# A minibinder's interface with an SRPBCC domain-containing protein

The starting design is a 71-residue minibinder with no reliably modelled position on its target, an SRPBCC domain-containing protein from Weeksellaceae. All structures and effects described here come from computational prediction of the interface, not from measurement.

Target sequence: MKKLSFTEIIYAQPKYVHKVMLAPDSYRIWTKPFSETSDYKGDWSEGSTVYFTSENEHGTSGIISEIEENKIGESIKMRHIGMLKNGREIYEGPEIDSWKNAEESYKFDNVEGHTRLTCSVQIDENIDSETEMRHMWLNALRSLKEICED

Starting binder: MIITAEELKELAERLAKKHNLKYEIKLVPMGGGFAFYLVKFTDENGNTRRIYARFLTGDKVEVIKQELEEE

Each mutant is built on and compared with the parent sequence, meaning the best design so far. Replacements are always in the binder.

## Strand 4 and the loop between strands 2 and 3

Arg50→Tyr/Leu56→Tyr/Thr57→Ala is predicted to bind better and becomes the parent sequence. The binder now has a defined pose, in which Tyr50 hydrogen-bonds to target Asp128 and rests against Ser129. Further along strand 4, Tyr56 and Ala57 only graze the target around Asn56 and His58. Tyr50 has the clearest contacts, but the three replacements cannot be credited separately.

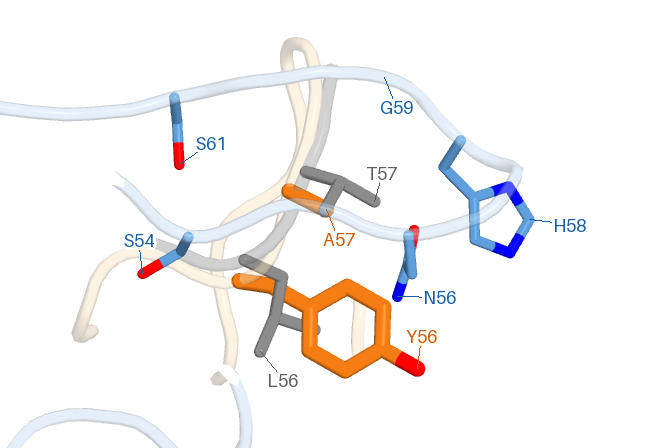
Thr57→Ala and Leu56→Tyr near target Asn56, His58 and Ser61, with the old binder laid onto the new pose, old side chains gray, new ones orange and target residues blue. Throughout, dashed lines are the polar contacts of just the one model drawn; the description keeps to bonds found in a majority of the models.

Gly33→Tyr/Arg54→Val is predicted to bind far worse, with no dependable pose. In the parent sequence, the backbone of loop residue Gly33 hydrogen-bonds to target Glu104, and Arg54 on strand 4 bonds to the backbone of target Pro33. Valine cannot supply that side-chain bond, and tyrosine may crowd the loop.

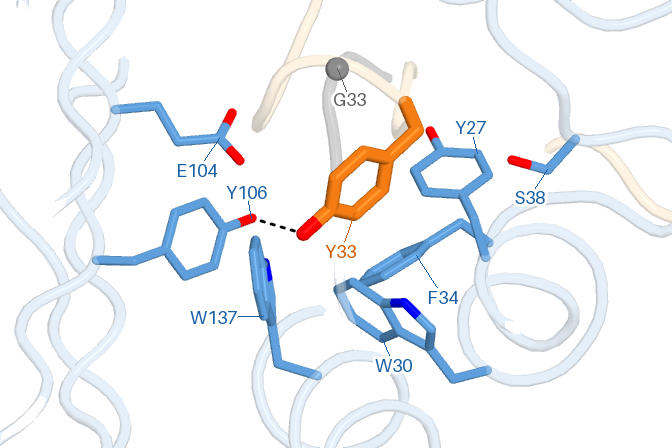
Gly33→Tyr among target Tyr27, Trp30, Phe34, Glu104 and Trp137.

## Strands 2 and 3 against the target's methionines and Trp99

With Phe36→Met/Lys60→Asn, the design is predicted to bind better, and both replacements carry forward. On strand 3, Phe36 lies against target Met133, whereas Met36 meets Met136 of the same helix, perhaps because a flexible chain fits that surface more easily. On strand 5, Asn60 turns a glancing contact with target His58 into a hydrogen bond. Binder Met30 also gains packing against target Glu132 and Met133.

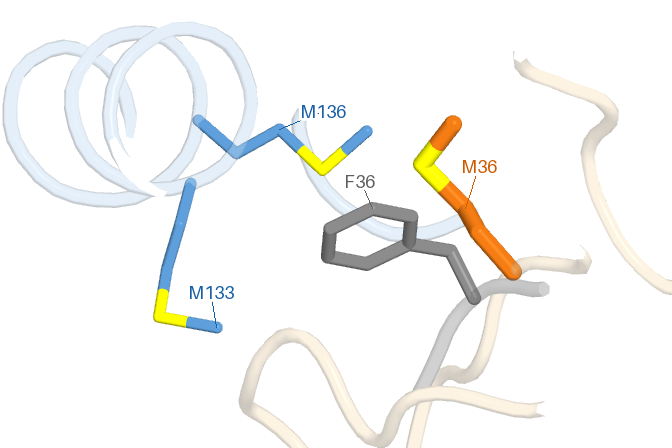
Phe36→Met beside target Met133 and Met136.

The mutant Leu27→His/Asn60→Leu is predicted to bind much worse and can no longer be placed with confidence. Leu27, on strand 2, normally lies against target Met83 and Glu95, with a backbone hydrogen bond to Trp99. Histidine may be too polar there, while leucine at position 60 cannot keep the side-chain bond to target His58.

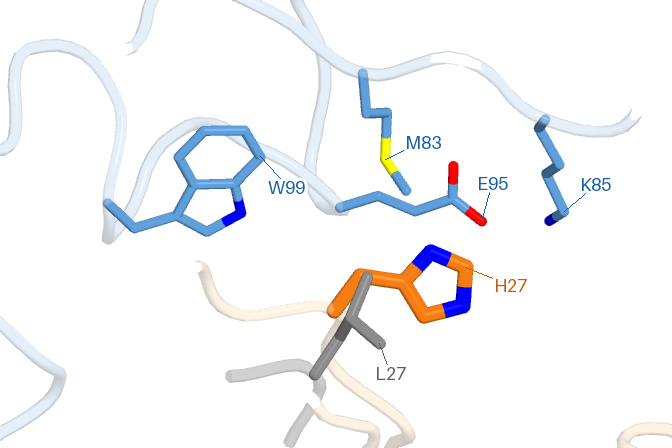
Leu27→His with target Met83, Lys85, Glu95 and Trp99.

Pro29→Leu/Gly31→Ala, both on strand 2, is predicted to bind worse. Leu29 keeps proline's contact with target Trp99 and adds Ile63 and His80, and Ala31 settles against target Phe34 and Trp137. However, binder Lys40 and Tyr50 lose their hydrogen bonds to the target backbone at Asn126 and Asp128, so extra local packing may come at the expense of fit elsewhere.

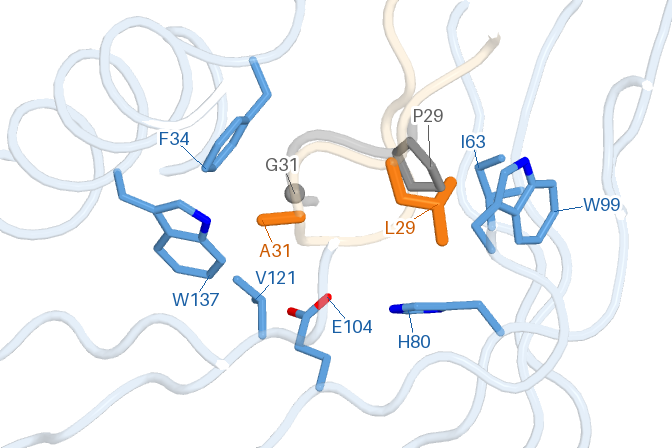
Pro29→Leu and Gly31→Ala among target Phe34, Ile63, His80, Trp99 and Trp137.

For Leu27→Lys/Met30→Leu, predicted binding is far worse, and the pose becomes uncertain. Lysine brings a charge to the site beside target Met83. Met30 ordinarily runs along the target helix at Glu132, Met133 and Met136, a path that branched leucine may not follow. Either replacement could be responsible.

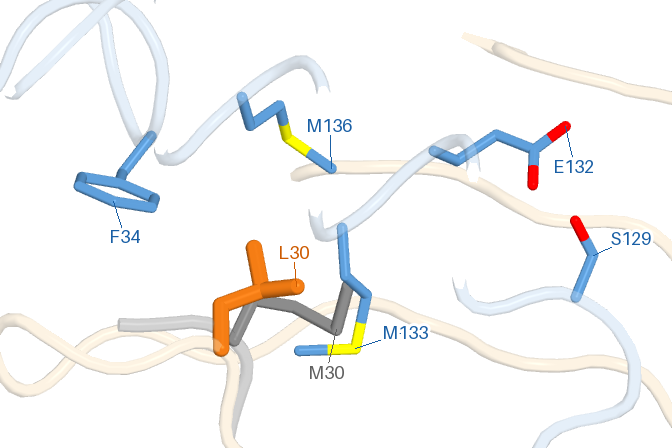
Met30→Leu near target Phe34, Glu132, Met133 and Met136.

## The target's Asn56 loop and the aromatic patch around its Phe34

Tyr56→Leu, a return to the starting residue, is predicted to bind better and is kept. Tyrosine leans on target Asn56, while leucine only brushes Asn56 and Ser61, and a salt bridge from binder Asp59 to target Lys85 disappears. The contacts do not explain this improvement.

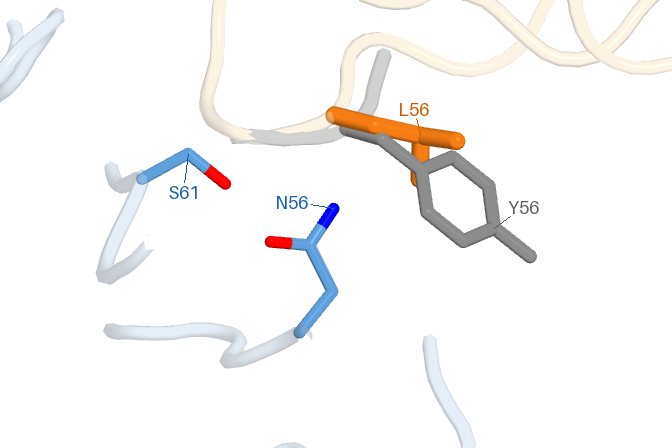
Tyr56→Leu beside target Asn56 and Ser61.

Gly31→Asn/Phe34→Val is predicted to bind far worse. Asn31 makes new hydrogen bonds to target Tyr27, Glu104 and Tyr106, but Val34 on strand 3 retains only the contact with target Phe34 and no longer reaches Met136. Binder Met30 also loses its backbone bond to target Trp137. The added bonds may not repay the cost of burying an amide and removing an aromatic ring.

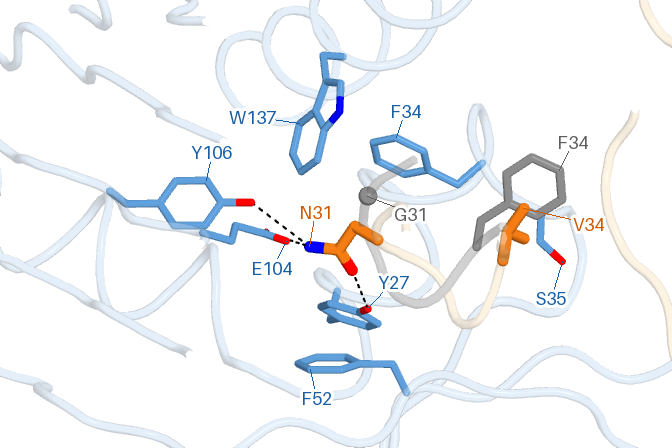
Gly31→Asn and Phe34→Val among target Tyr27, Phe34, Glu104, Tyr106 and Trp137.

A binder carrying Ala57→Gln/Gly58→Gln is predicted to bind much worse and has no settled pose. Ala57, at the end of strand 4, normally sits against target Gly59 and Thr60 and bonds through its backbone to Asn56, while binder Gly58 skims target His58 and Asn86. Two long side chains probably obstruct so close an approach.

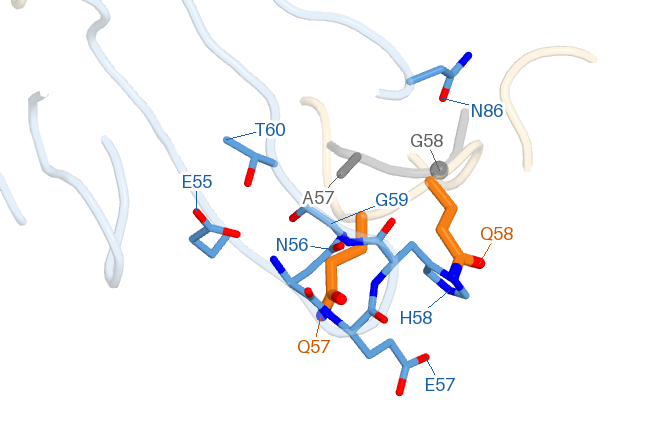
Ala57→Gln and Gly58→Gln, laid onto the parent sequence's pose, near target Asn56, His58, Gly59, Thr60 and Asn86.

Met30→Ala/Gly32→Pro/Ala57→Gly is also predicted to bind far worse. Pro32 gains packing against target Trp30, Phe34 and Trp137, but Ala30 gives up target Glu132 and Met136. Gly57 loses the backbone bond to target Asn56 and makes only faint contacts. Trimming two side chains may outweigh anything proline offers.

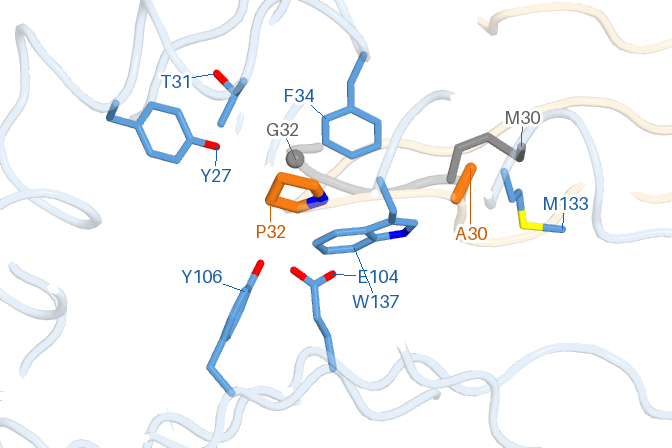
Gly32→Pro and Met30→Ala with target Tyr27, Phe34, Met133 and Trp137.

Gly32→Ala/Asn60→Lys is predicted to bind better and becomes the parent sequence. Where Gly32 makes only light contact, Ala32 rests on target Phe34 and forms backbone hydrogen bonds to Tyr27 and Glu104. Its methyl group plausibly steadies the loop in a shape suited to those bonds. The restored Lys60 lies against target His58, and its contribution cannot be separated from alanine's.

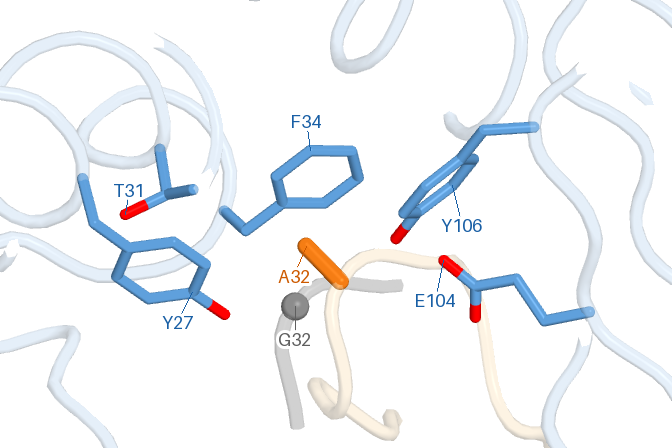
Gly32→Ala among target Tyr27, Thr31, Phe34, Glu104 and Tyr106.

## Contacts from the target's Asp124 loop to its Asn56 loop

Leu27→Asp/Tyr50→Phe/Lys60→Leu is predicted to bind far worse, leaving no trustworthy pose. Aspartate puts a charge where leucine covers target Met83 and Trp99. Phenylalanine lacks the hydroxyl that Tyr50 offers to target Asp128, and Leu60 replaces the lysine lying against target His58. All three could contribute.

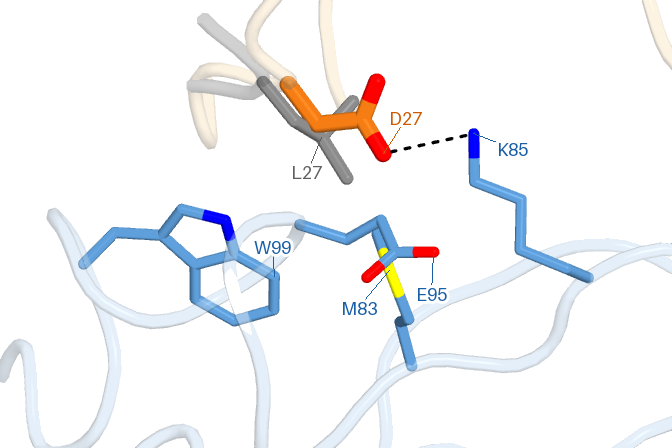
Leu27→Asp beside target Met83, Lys85, Glu95 and Trp99.

With Ala32→Val/Lys40→Ser/Ala57→Ser, the prediction is for much worse binding. Val32 touches more of the target's aromatic patch and keeps the backbone bond to Glu104, but loses the one to Tyr27. Ser40, on strand 3, appears too short to reach the backbone of target Asn126 as lysine does. Ser57 has no lasting contact with the target loop that alanine holds.

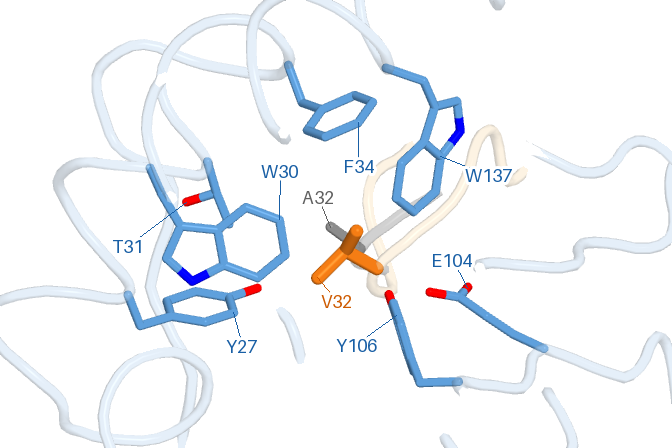
Ala32→Val among target Tyr27, Trp30, Phe34, Glu104 and Trp137.

The strand 2 mutant Lys26→Tyr/Met30→Ile is predicted to bind far worse. Tyr26 forfeits the salt bridge to target Asp124 and finds no steady partner. Ile30 adds contacts with target Phe34 and Met136, but binder Phe55 loses its backbone bond to target Ser61. The lost polar interactions may matter more than the added packing.

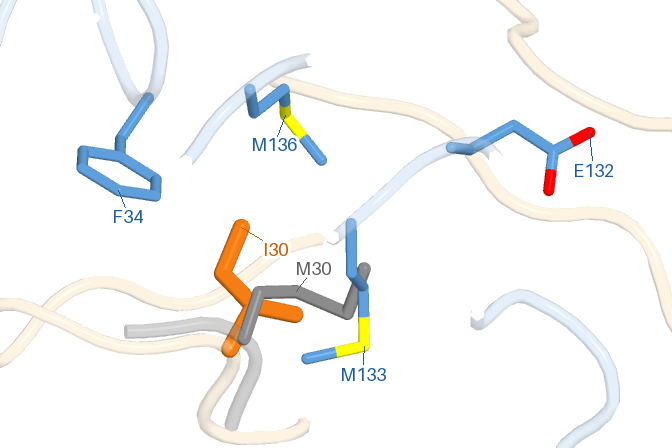
Met30→Ile near target Phe34, Glu132, Met133 and Met136.

Tyr37→Phe/Leu56→Pro is predicted to bind much worse as well. Without its hydroxyl, residue 37 on strand 3 loses the hydrogen bond to target Glu95 and most of its contact there. Pro56 gains a backbone bond to target Ser61, although proline generally suits a strand poorly. Either the missing hydroxyl or backbone strain could account for the result.

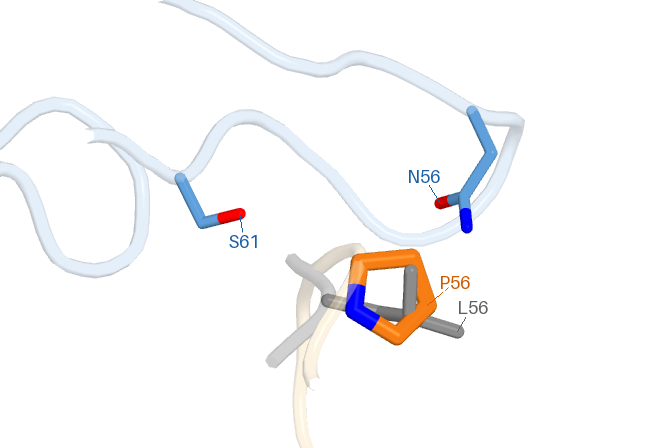
Leu56→Pro beside target Asn56 and Ser61.

## The target's sheet and its Glu95–Trp99 loop

Pro29→Tyr alone is predicted to bind far worse. Proline nestles against target His80 and Trp99, whereas tyrosine reaches toward Val121, Ile123 and Met133. Its binder neighbours Leu27, Val28 and Met30 lose their respective contacts with target Met83, Ile123 and Met133, suggesting that the large ring disturbs the seating of strand 2.

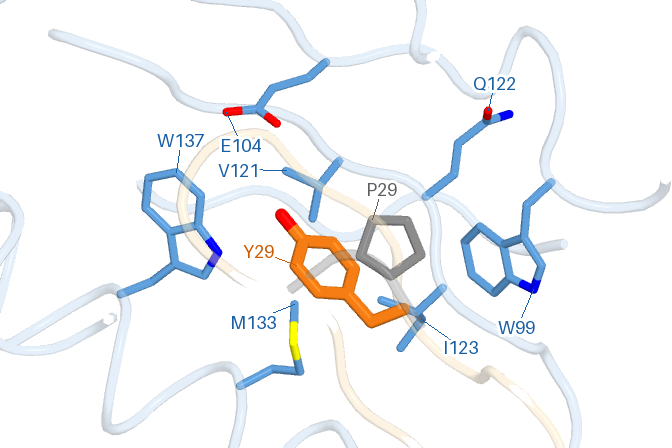
Pro29→Tyr among target Trp99, Val121, Ile123 and Met133.

For Pro29→Ala/Leu56→Tyr, binding is again predicted to be far worse. Ala29 keeps target Trp99 but loses His80. Tyr56 lies against target Asn56 and His58, while binder Phe55 loses its backbone bond to target Ser61 and its packing against Gly62. This agrees with the earlier preference for leucine at position 56, though alanine may share the cost.

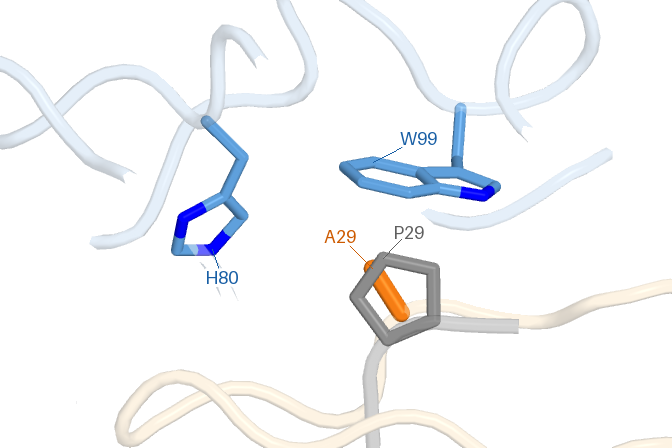
Pro29→Ala beside target His80 and Trp99.

The single replacement Tyr37→Asn is predicted to bind much worse. Tyrosine both lies against target Glu95 and hydrogen-bonds to it, while asparagine holds no consistent contact. The pose shifts, and binder Lys26 loses its salt bridge to target Asp124. A polar group apparently needs tyrosine's reach to be useful here.

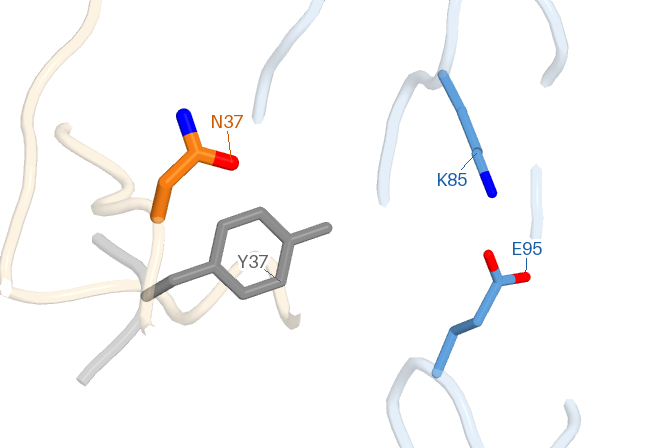
Tyr37→Asn near target Lys85 and Glu95.

Tyr52→Gln/Phe55→Gln, both on strand 4, is predicted to bind far worse. Gln52 trades tyrosine's hydrogen bond to target Ser129 and contact with Glu132 for a bond to the Asp128 backbone and packing against Ser129. Phe55 covers target Ser61, Gly62, Met83 and Lys85, whereas Gln55 merely grazes Ser61 and Met83. That stretch of sheet probably favors a broad, nonpolar ring.

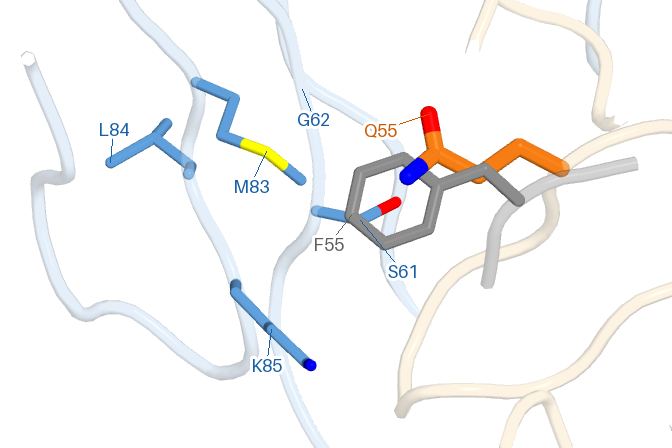
Phe55→Gln with target Ser61, Gly62, Met83, Leu84 and Lys85.

## The whole interface

The best design overall is the parent sequence established by Gly32→Ala/Asn60→Lys. It has a confidently modelled interface and is predicted to bind far better than the start. Because positions 56 and 60 return to their original residues, its net replacements are Gly32→Ala/Phe36→Met/Arg50→Tyr/Thr57→Ala.

Final binder: MIITAEELKELAERLAKKHNLKYEIKLVPMGAGFAMYLVKFTDENGNTRYIYARFLAGDKVEVIKQELEEE

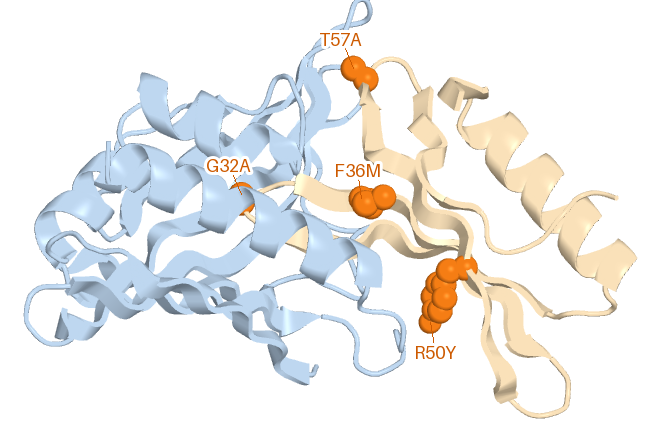
The final complex, with the target pale blue, the binder pale orange and side chains that differ from the start shown as orange spheres.

The predictions favor a binder whose strands present a nonpolar centre. Leu27 and Pro29 cover target Met83, His80 and Trp99, Met30 and Met36 meet the methionines of the target helix, and Phe34 and Phe55 lay their rings against target Phe34 and Met83, respectively. Where the binder backbone approaches closely, at positions 32 and 57, alanine appears to offer some packing while leaving room for backbone hydrogen bonds.

Around that centre, the predictions favor polar side chains with reach: binder Lys26 to target Asp124, Tyr37 to Glu95, Lys40 to the Asn126 backbone, Tyr50 to Asp128, Tyr52 to Ser129, and Arg54 to the backbone of Pro33 and Phe34.

The firmest preferences, each isolated by a single replacement, are proline over tyrosine at binder position 29, tyrosine over asparagine at 37, and leucine over tyrosine at 56. More tentatively, the combined mutants argue against polar or charged residues at 27, branched or shortened side chains at 30, substitutes for the glycines at 31, 33 and 58, and anything larger than alanine at 32 or 57. Extra local contact is generally not predicted to help when it costs established hydrogen bonds and packing elsewhere.